# A minibinder against Jden_1581, side chain by side chain

An arginine on a loop of the target met the starting binder in two ways, lying against an aromatic ring while pairing its charge with an aspartate. That target was the UPF0225 protein Jden_1581 from Actinomycetes, possibly a single domain of it, and its partner was a helical minibinder of 67 residues.

The target: MTTPANRHLACPCGSSAPYIACCAPFHGHRATPLTPEQLMRSRYSAYTVGDIDYVRDTWHPDTRPDDLTLDDSLVWTRLRILDAPPVTGDTGYVTFRAHWRDGNARGSMTEQSRFVKVDGQWLYELGEVTQRVTT

The starting binder: SREEEAEGLFQYLLAMAYEYAKMTEEAKEAYFEFAETLVKYADEDIEKFLKEGKKAMDKFKSILANN

Folding the sequences together gives this model.
Amino acid sequence: MTTPANRHLACPCGSSAPYIACCAPFHGHRATPLTPEQLMRSRYSAYTVGDIDYVRDTWHPDTRPDDLTLDDSLVWTRLRILDAPPVTGDTGYVTFRAHWRDGNARGSMTEQSRFVKVDGQWLYELGEVTQRVTT
Amino acid sequence: SREEEAEGLFQYLLAMAYEYAKMTEEAKEAYFEFAETLVKYADEDIEKFLKEGKKAMDKFKSILANN
Repeated sequence: MTTPANRHLACPCGSSAPYIACCAPFHGHRATPLTPEQLMRSRYSAYTVGDIDYVRDTWHPDTRPDDLTLDDSLVWTRLRILDAPPVTGDTGYVTFRAHWRDGNARGSMTEQSRFVKVDGQWLYELGEVTQRVTT
Repeated sequence: SREEEAEGLFQYLLAMAYEYAKMTEEAKEAYFEFAETLVKYADEDIEKFLKEGKKAMDKFKSILANN
């Protein structure tokens, strides 16, 4: 659900488009992500706007944590898609770098995430963090 | 179906989100108005949503083609 305050803001996912035109339709269930990259961006945005239900509902049930909560002590500040190769069958990968801030601390993480399509829906399955940087 | 047409308007909007940075300022404004129209009518009856949504989409496409 999109609030009036979010209508003019750029989407957190880094597309530079307004949130209402980018990830909000996924969060409001007006459209379903058609690619692993769309799903990855929409999940990142959901983390930043606090939509825990979207994060949970797009997580493969076999790998989803039982008691998912969002850590509101971190501020995710930037997402960069590093690689999003064409999917093969029902499996896809996205490699991304996400930047965060916690008070005066800053950092980033790079992860290769695996996505699987189950019953026509792309789901996040698991990821491998390939780099962490703290400054 | 009408529901598929409605999702199609959102899918077109979403596909163009990745082209937003390359748009002229006039096209960016039309794109924003297109998005606002879909949001404004999203919970109205589906015929009203489709009528207003397609009108906004066609306007955006016209501006995009001329810029």

Every structure and outcome here was predicted by a model, and none was verified by experiment. At each step, a script mutated the template, meaning the best binder so far, and only improvements were carried forward. Residues belong to the binder unless I assign them to the target.

## The first helix and the loop

We began with glutamine in place of Glu7 and leucine in place of Ala17. The variant was predicted to lower affinity. Glu7 had hydrogen-bonded to the backbone of target Thr32, and Ala17 had rested on target Cys22. Leucine may have crowded that spot, but the variant could not be placed reliably.

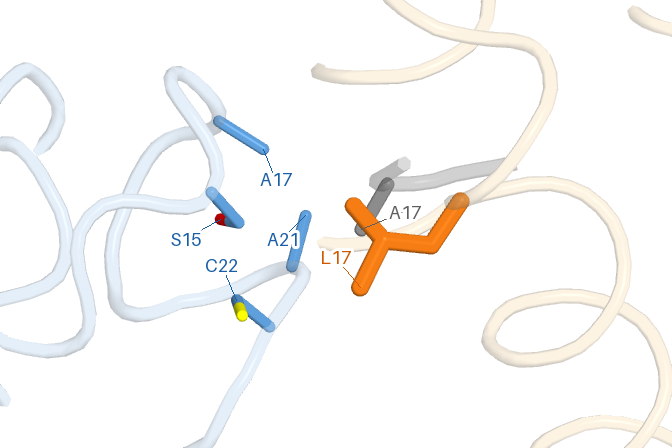
Leucine in place of Ala17 near target Ala21 and Cys22, with the old side chain gray, the new one orange and the target's residues blue. Dashes in these pictures mark polar contacts in a single prediction; a bond that most other predictions lack is treated as absent in the text.

Next came tryptophan in place of Gln11 and histidine in place of Ala21. For predicted binding, the pair was highly detrimental. Gln11 had hydrogen-bonded to the backbone of target Thr32, while Ala21 only grazed target Ser16. A bulky ring might not reproduce that bond, though no trustworthy pose emerged to check.

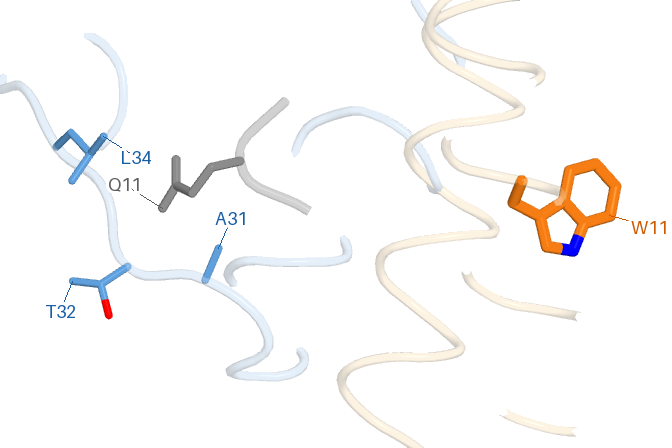
Tryptophan in place of Gln11, laid onto the earlier pose beside target Ala31, Thr32 and Leu34.

Glutamine in place of Asp43, set into the template's loop, left modelled binding about where it was. The salt bridge to target Arg30 disappeared, while Tyr18 gained contact with target Gln38, perhaps in compensation. The template kept its aspartate.

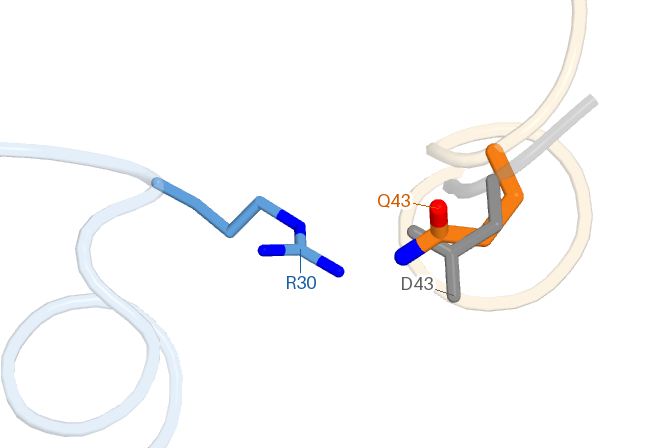
Glutamine in place of Asp43, beside target Arg30.

## The aromatic side chains of the helices

The next step combined phenylalanine in place of Gln11, serine in place of Tyr31 and tryptophan in place of Phe32. The computed consequence was weaker binding. Gln11 and Tyr31 had both hydrogen-bonded to the target's backbone, at Thr32 and Ala21 respectively. Losing those side chains plausibly mattered, but the new arrangement was too uncertain to interpret.

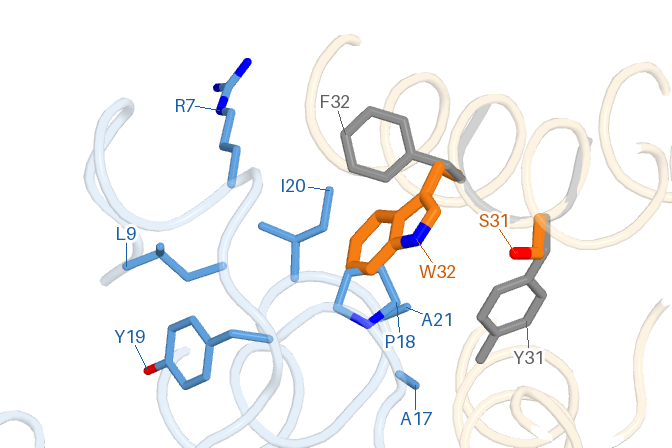
Tryptophan in place of Phe32 and serine in place of Tyr31, laid onto the earlier pose near target Arg7, Pro18, Ile20 and Ala21.

With leucine in place of Phe32, predicted affinity rose. From the second helix, phenylalanine had touched target Arg7, His8, Pro18 and Ile20; leucine kept only His8 and Pro18. A smaller side chain may have fitted more comfortably, although the contacts alone did not explain the gain. This became the template.

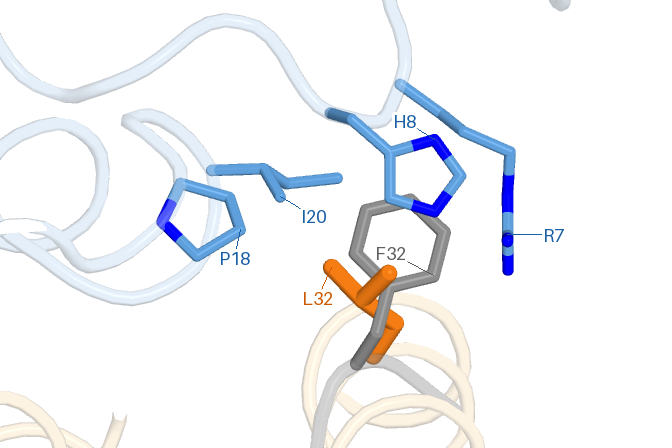
Leucine in place of Phe32, among target Arg7, His8, Pro18 and Ile20.

Then came tryptophan in place of Phe10, proline in place of Ala21 and arginine in place of Lys54. This variant was predicted to enhance affinity greatly. Tryptophan lay against target Pro25 and Arg30, as phenylalanine had, possibly covering them better with its broader ring. Pro21 only skimmed the target, and Arg54, on the third helix, made no lasting contact. I cannot credit any one mutation, and all three entered the template.

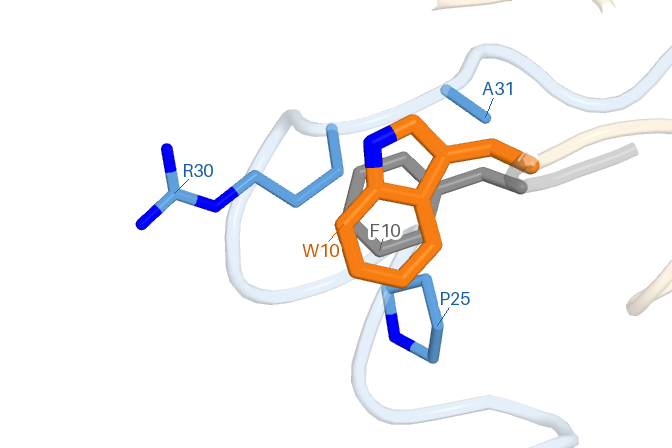
Tryptophan in place of Phe10, beside target Pro25, Arg30 and Ala31.

## Around the target's arginines

Consider phenylalanine in place of Leu32, leucine in place of Glu36 and glutamate in place of Ala42. As far as modelled binding went, they were very harmful. Leucine could not keep Glu36's salt bridge to target Arg7, and Glu29's bridge to it went too. Glu42 paired with target Arg30, but Asp43 lost that pairing. The net loss of charge partners may have hurt.

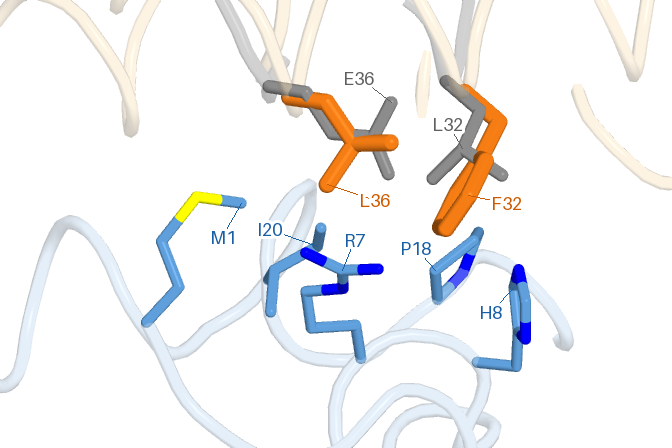
Phenylalanine in place of Leu32 and leucine in place of Glu36, near target Arg7, His8, Pro18 and Ile20.

Alanine in place of Glu7, phenylalanine in place of Tyr20 and aspartate in place of Glu36, added to the template, shifted predicted binding unfavorably. Aspartate still paired with target Arg7, but Glu29 no longer did. Ala7 made no stable contact, and Phe20, lacking the hydroxyl, lost target Ser16. Any of these could have contributed.

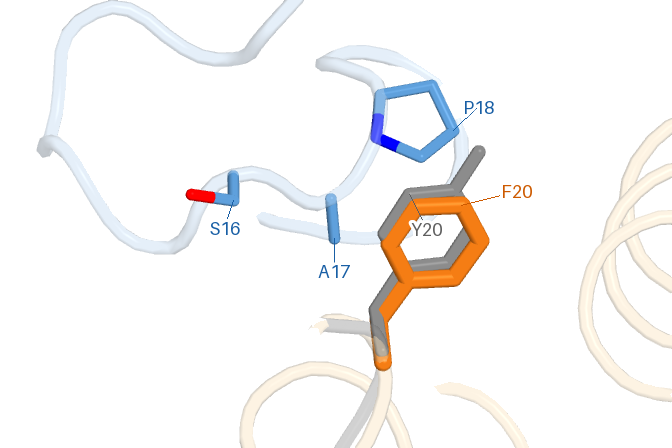
Phenylalanine in place of Tyr20, beside target Ser16, Ala17 and Pro18.

The following step brought asparagine in place of Trp10, tryptophan in place of Leu14 and glutamine in place of Ala15. The expected result was weakened binding. Asn10 hydrogen-bonded to the backbone of target Arg30, Trp14 traded target Pro25 for Gln38, and Tyr18 left target Arg41. New polar contacts apparently did not make up for the altered packing.

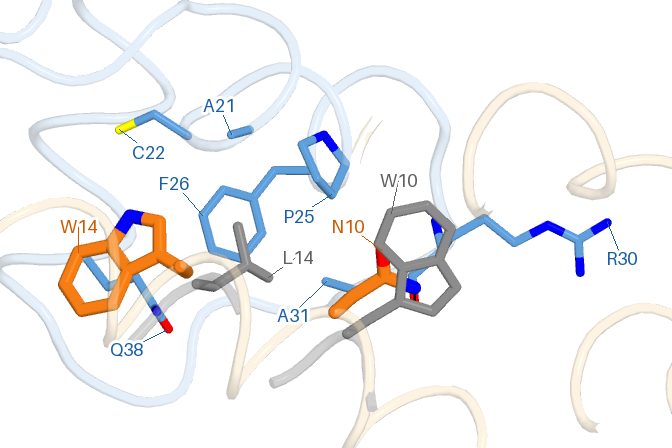
Tryptophan in place of Leu14 and asparagine in place of Trp10, near target Cys22, Pro25, Phe26 and Arg30.

With isoleucine in place of Leu32 and serine in place of Asp43, computed affinity fell. Isoleucine exchanged target Ile20 for His8, and serine gave up the bridge to target Arg30. Remember that glutamine had lost the same bridge without evident cost, so the branched isoleucine may have shared the blame.

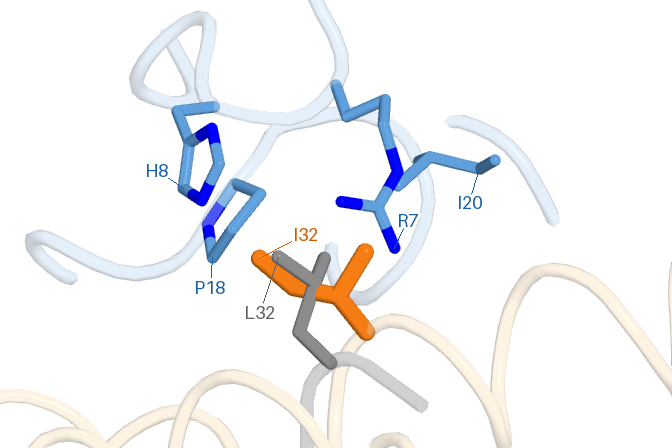
Isoleucine in place of Leu32, among target Arg7, His8, Pro18 and Ile20.

A variant with methionine in place of Tyr18 and phenylalanine in place of Glu36 was predicted to lower affinity sharply. Methionine still reached target Ser15 and Arg41. Phenylalanine touched target Arg7 but offered no charge, and Glu29's bridge vanished too, again suggesting that this arginine preferred an acidic neighbor.

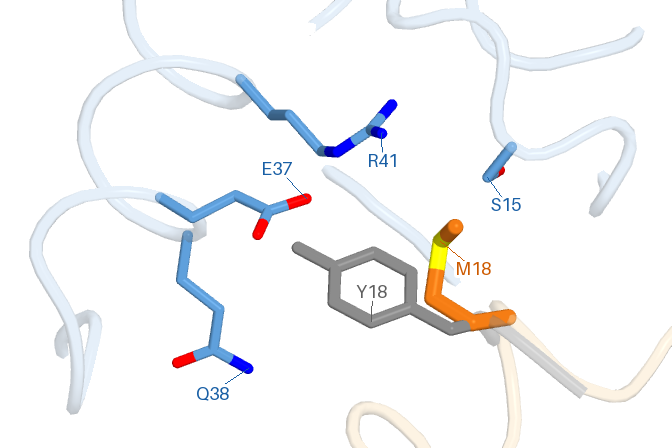
Methionine in place of Tyr18, beside target Ser15, Glu37, Gln38 and Arg41.

Now take asparagine in place of Trp10, leucine in place of Tyr18 and aspartate in place of Glu29. For computed binding, the combination was severely detrimental. It removed the rings lying on target Arg30 and Arg41 and shortened an acid that had reached target Arg7. Without a dependable pose, I cannot say what replaced those contacts.

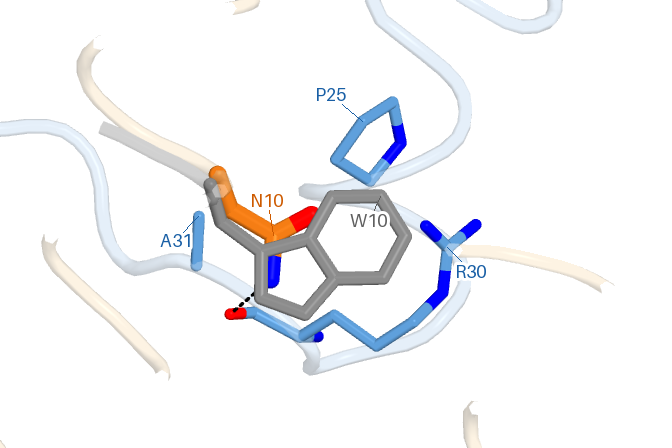
Asparagine in place of Trp10, near target Pro25, Arg30 and Ala31.

Valine in place of Ala42, alone in the template, shifted modelled binding strongly for the worse. Both side chains touched target Arg30, so the contacts offered no explanation. Perhaps the binder's loop could not accommodate branching so close to its backbone.

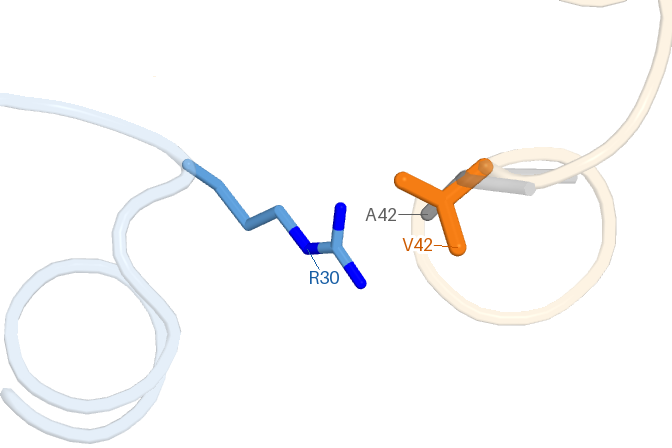
Valine in place of Ala42, beside target Arg30.

## The helical face, from target Pro18 to Arg41

Next were proline in place of Leu14 and glutamate in place of Leu32. The predicted consequence was stronger binding. Leu14 had covered target Cys22, Pro25 and Phe26, whereas proline touched only Phe26, and Glu32 retained only target Pro18. Gln11 gained target Ala31, but contacts were mostly lost, and proline usually strains a helix, so the gain had no clear explanation. Both mutations joined the template.

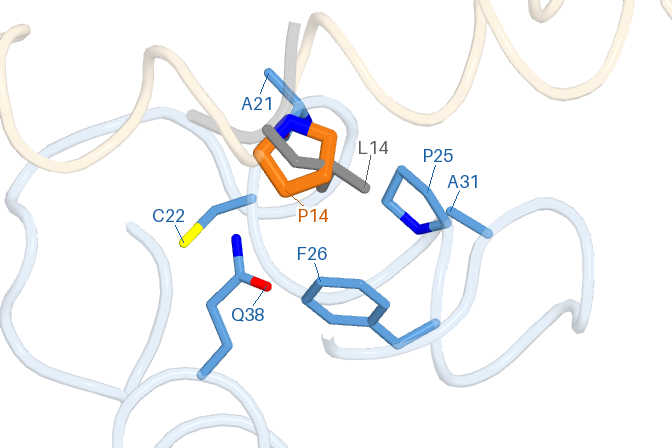
Proline in place of Leu14, near target Cys22, Pro25 and Phe26.

With arginine in place of Gln11, valine in place of Ala17 and glutamine in place of Ala35, expected affinity dropped steeply. Yet Arg11 kept the backbone bond to target Thr32, Val17 touched more of the target, and Gln35 bonded to the backbone of target Ile20. The contacts did not account for the drop; larger side chains may have crowded a close fit.

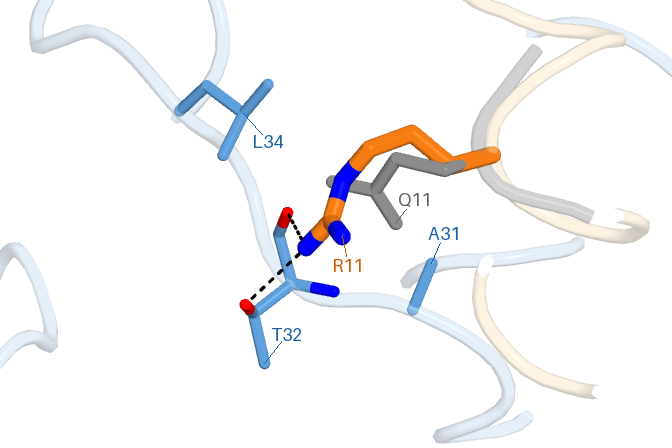
Arginine in place of Gln11, beside target Ala31, Thr32 and Leu34.

Tyrosine in place of Ala15 was predicted to roughly preserve affinity. Like alanine, it merely brushed target Gln38, suggesting a peripheral position where a ring added little. The template was unchanged.

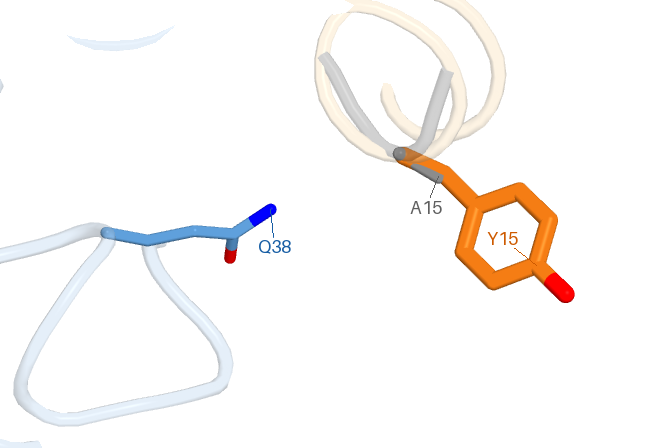
Tyrosine in place of Ala15, beside target Gln38.

Then came aspartate in place of Trp10, histidine in place of Gln11 and arginine in place of Tyr18. In terms of modelled binding, these were very damaging. Position 10 lost its packing against target Pro25 and Arg30, and His11 lacked the bond to target Thr32, which Asp10's backbone now engaged. Arg18 found no steady partner, possibly repelled by target Arg41.

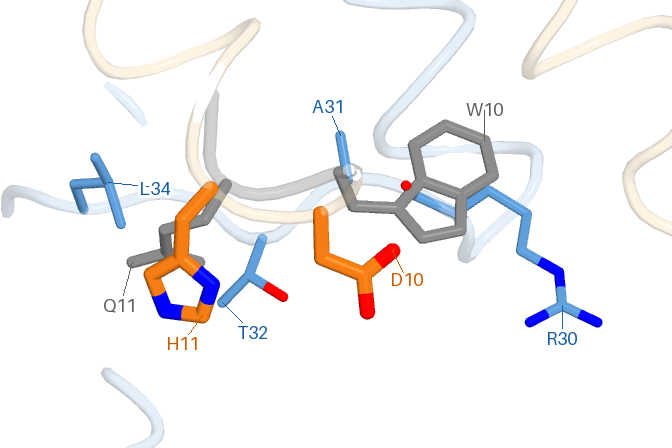
Histidine in place of Gln11 and aspartate in place of Trp10 near target Arg30, Thr32 and Leu34, with the old binder laid onto the new pose.

Asparagine in place of Gln11, tyrosine in place of Leu13 and tryptophan in place of Tyr18, put into the template, made predicted binding much weaker. Asn11 kept the bond to target Thr32 but lost target Leu34. Tyr13 bonded to the backbone of target Ile20, and Trp18 left target Glu37 and Gln38 for Cys13 and Gly14. The lost packing may have outweighed these additions.

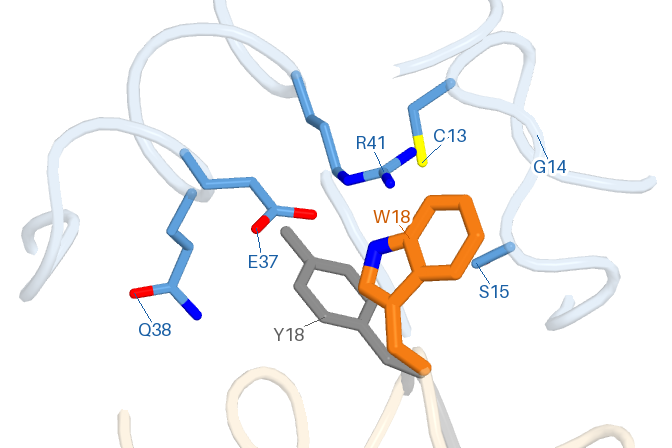
Tryptophan in place of Tyr18, near target Cys13, Gly14, Ser15 and Arg41.

For leucine in place of Glu32, the computed result was essentially preserved binding. Leucine added contact with target Arg7 and His8, and Glu29 regained its bridge to that arginine, but the template kept glutamate. Since this reversal changed so little, Pro14 probably accounted for the earlier joint gain.

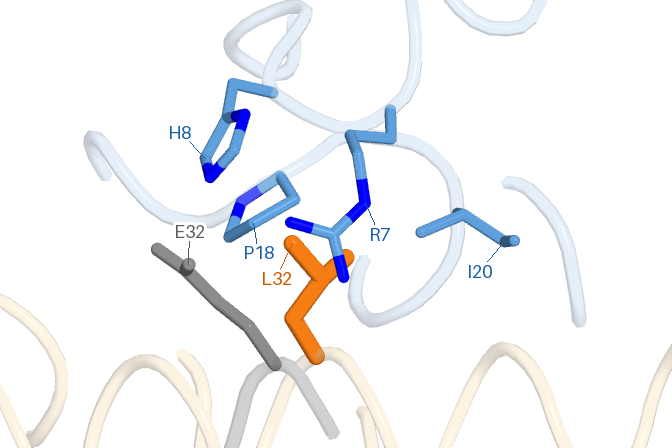
Leucine in place of Glu32, among target Arg7, His8, Pro18 and Ile20.

## The whole interface

The best design carried Trp10, Pro14, Pro21, Glu32 and Arg54. It was predicted to bind far better than the starting binder, and its interface was modelled with confidence.

Its sequence: SREEEAEGLWQYLPAMAYEYPKMTEEAKEAYEEFAETLVKYADEDIEKFLKEGRKAMDKFKSILANN

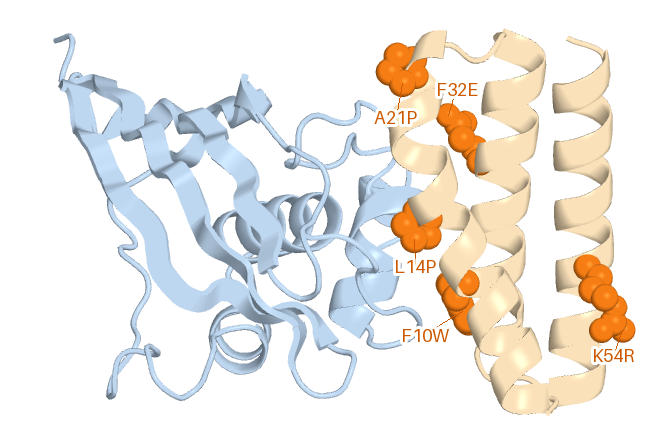
The whole final complex, with the target pale blue, the binder pale orange and the mutated side chains as orange spheres.

So what did this target want? On the first helix, the predictions favored a broad aromatic at 10 against target Pro25 and Arg30, glutamine at 11 reaching target Thr32 and Leu34, and tyrosines at 18 and 20 beside target Arg41 and Pro18 respectively. They also favored compact residues: proline at 14 on target Phe26, and alanine at 17, 35 and 42. An acid at 36 suited target Arg7, whereas the bridge from Asp43 to target Arg30 seemed more dispensable. Position 32 accepted leucine or glutamate.

The predictions argued against valine at 42, hydrophobic replacements at 36, small polar residues at 10 and substitutions at 11 or 18. Most of those mutations came in combinations, so treat their individual effects as inferences, and remember that extra contacts did not reliably mean better predicted binding.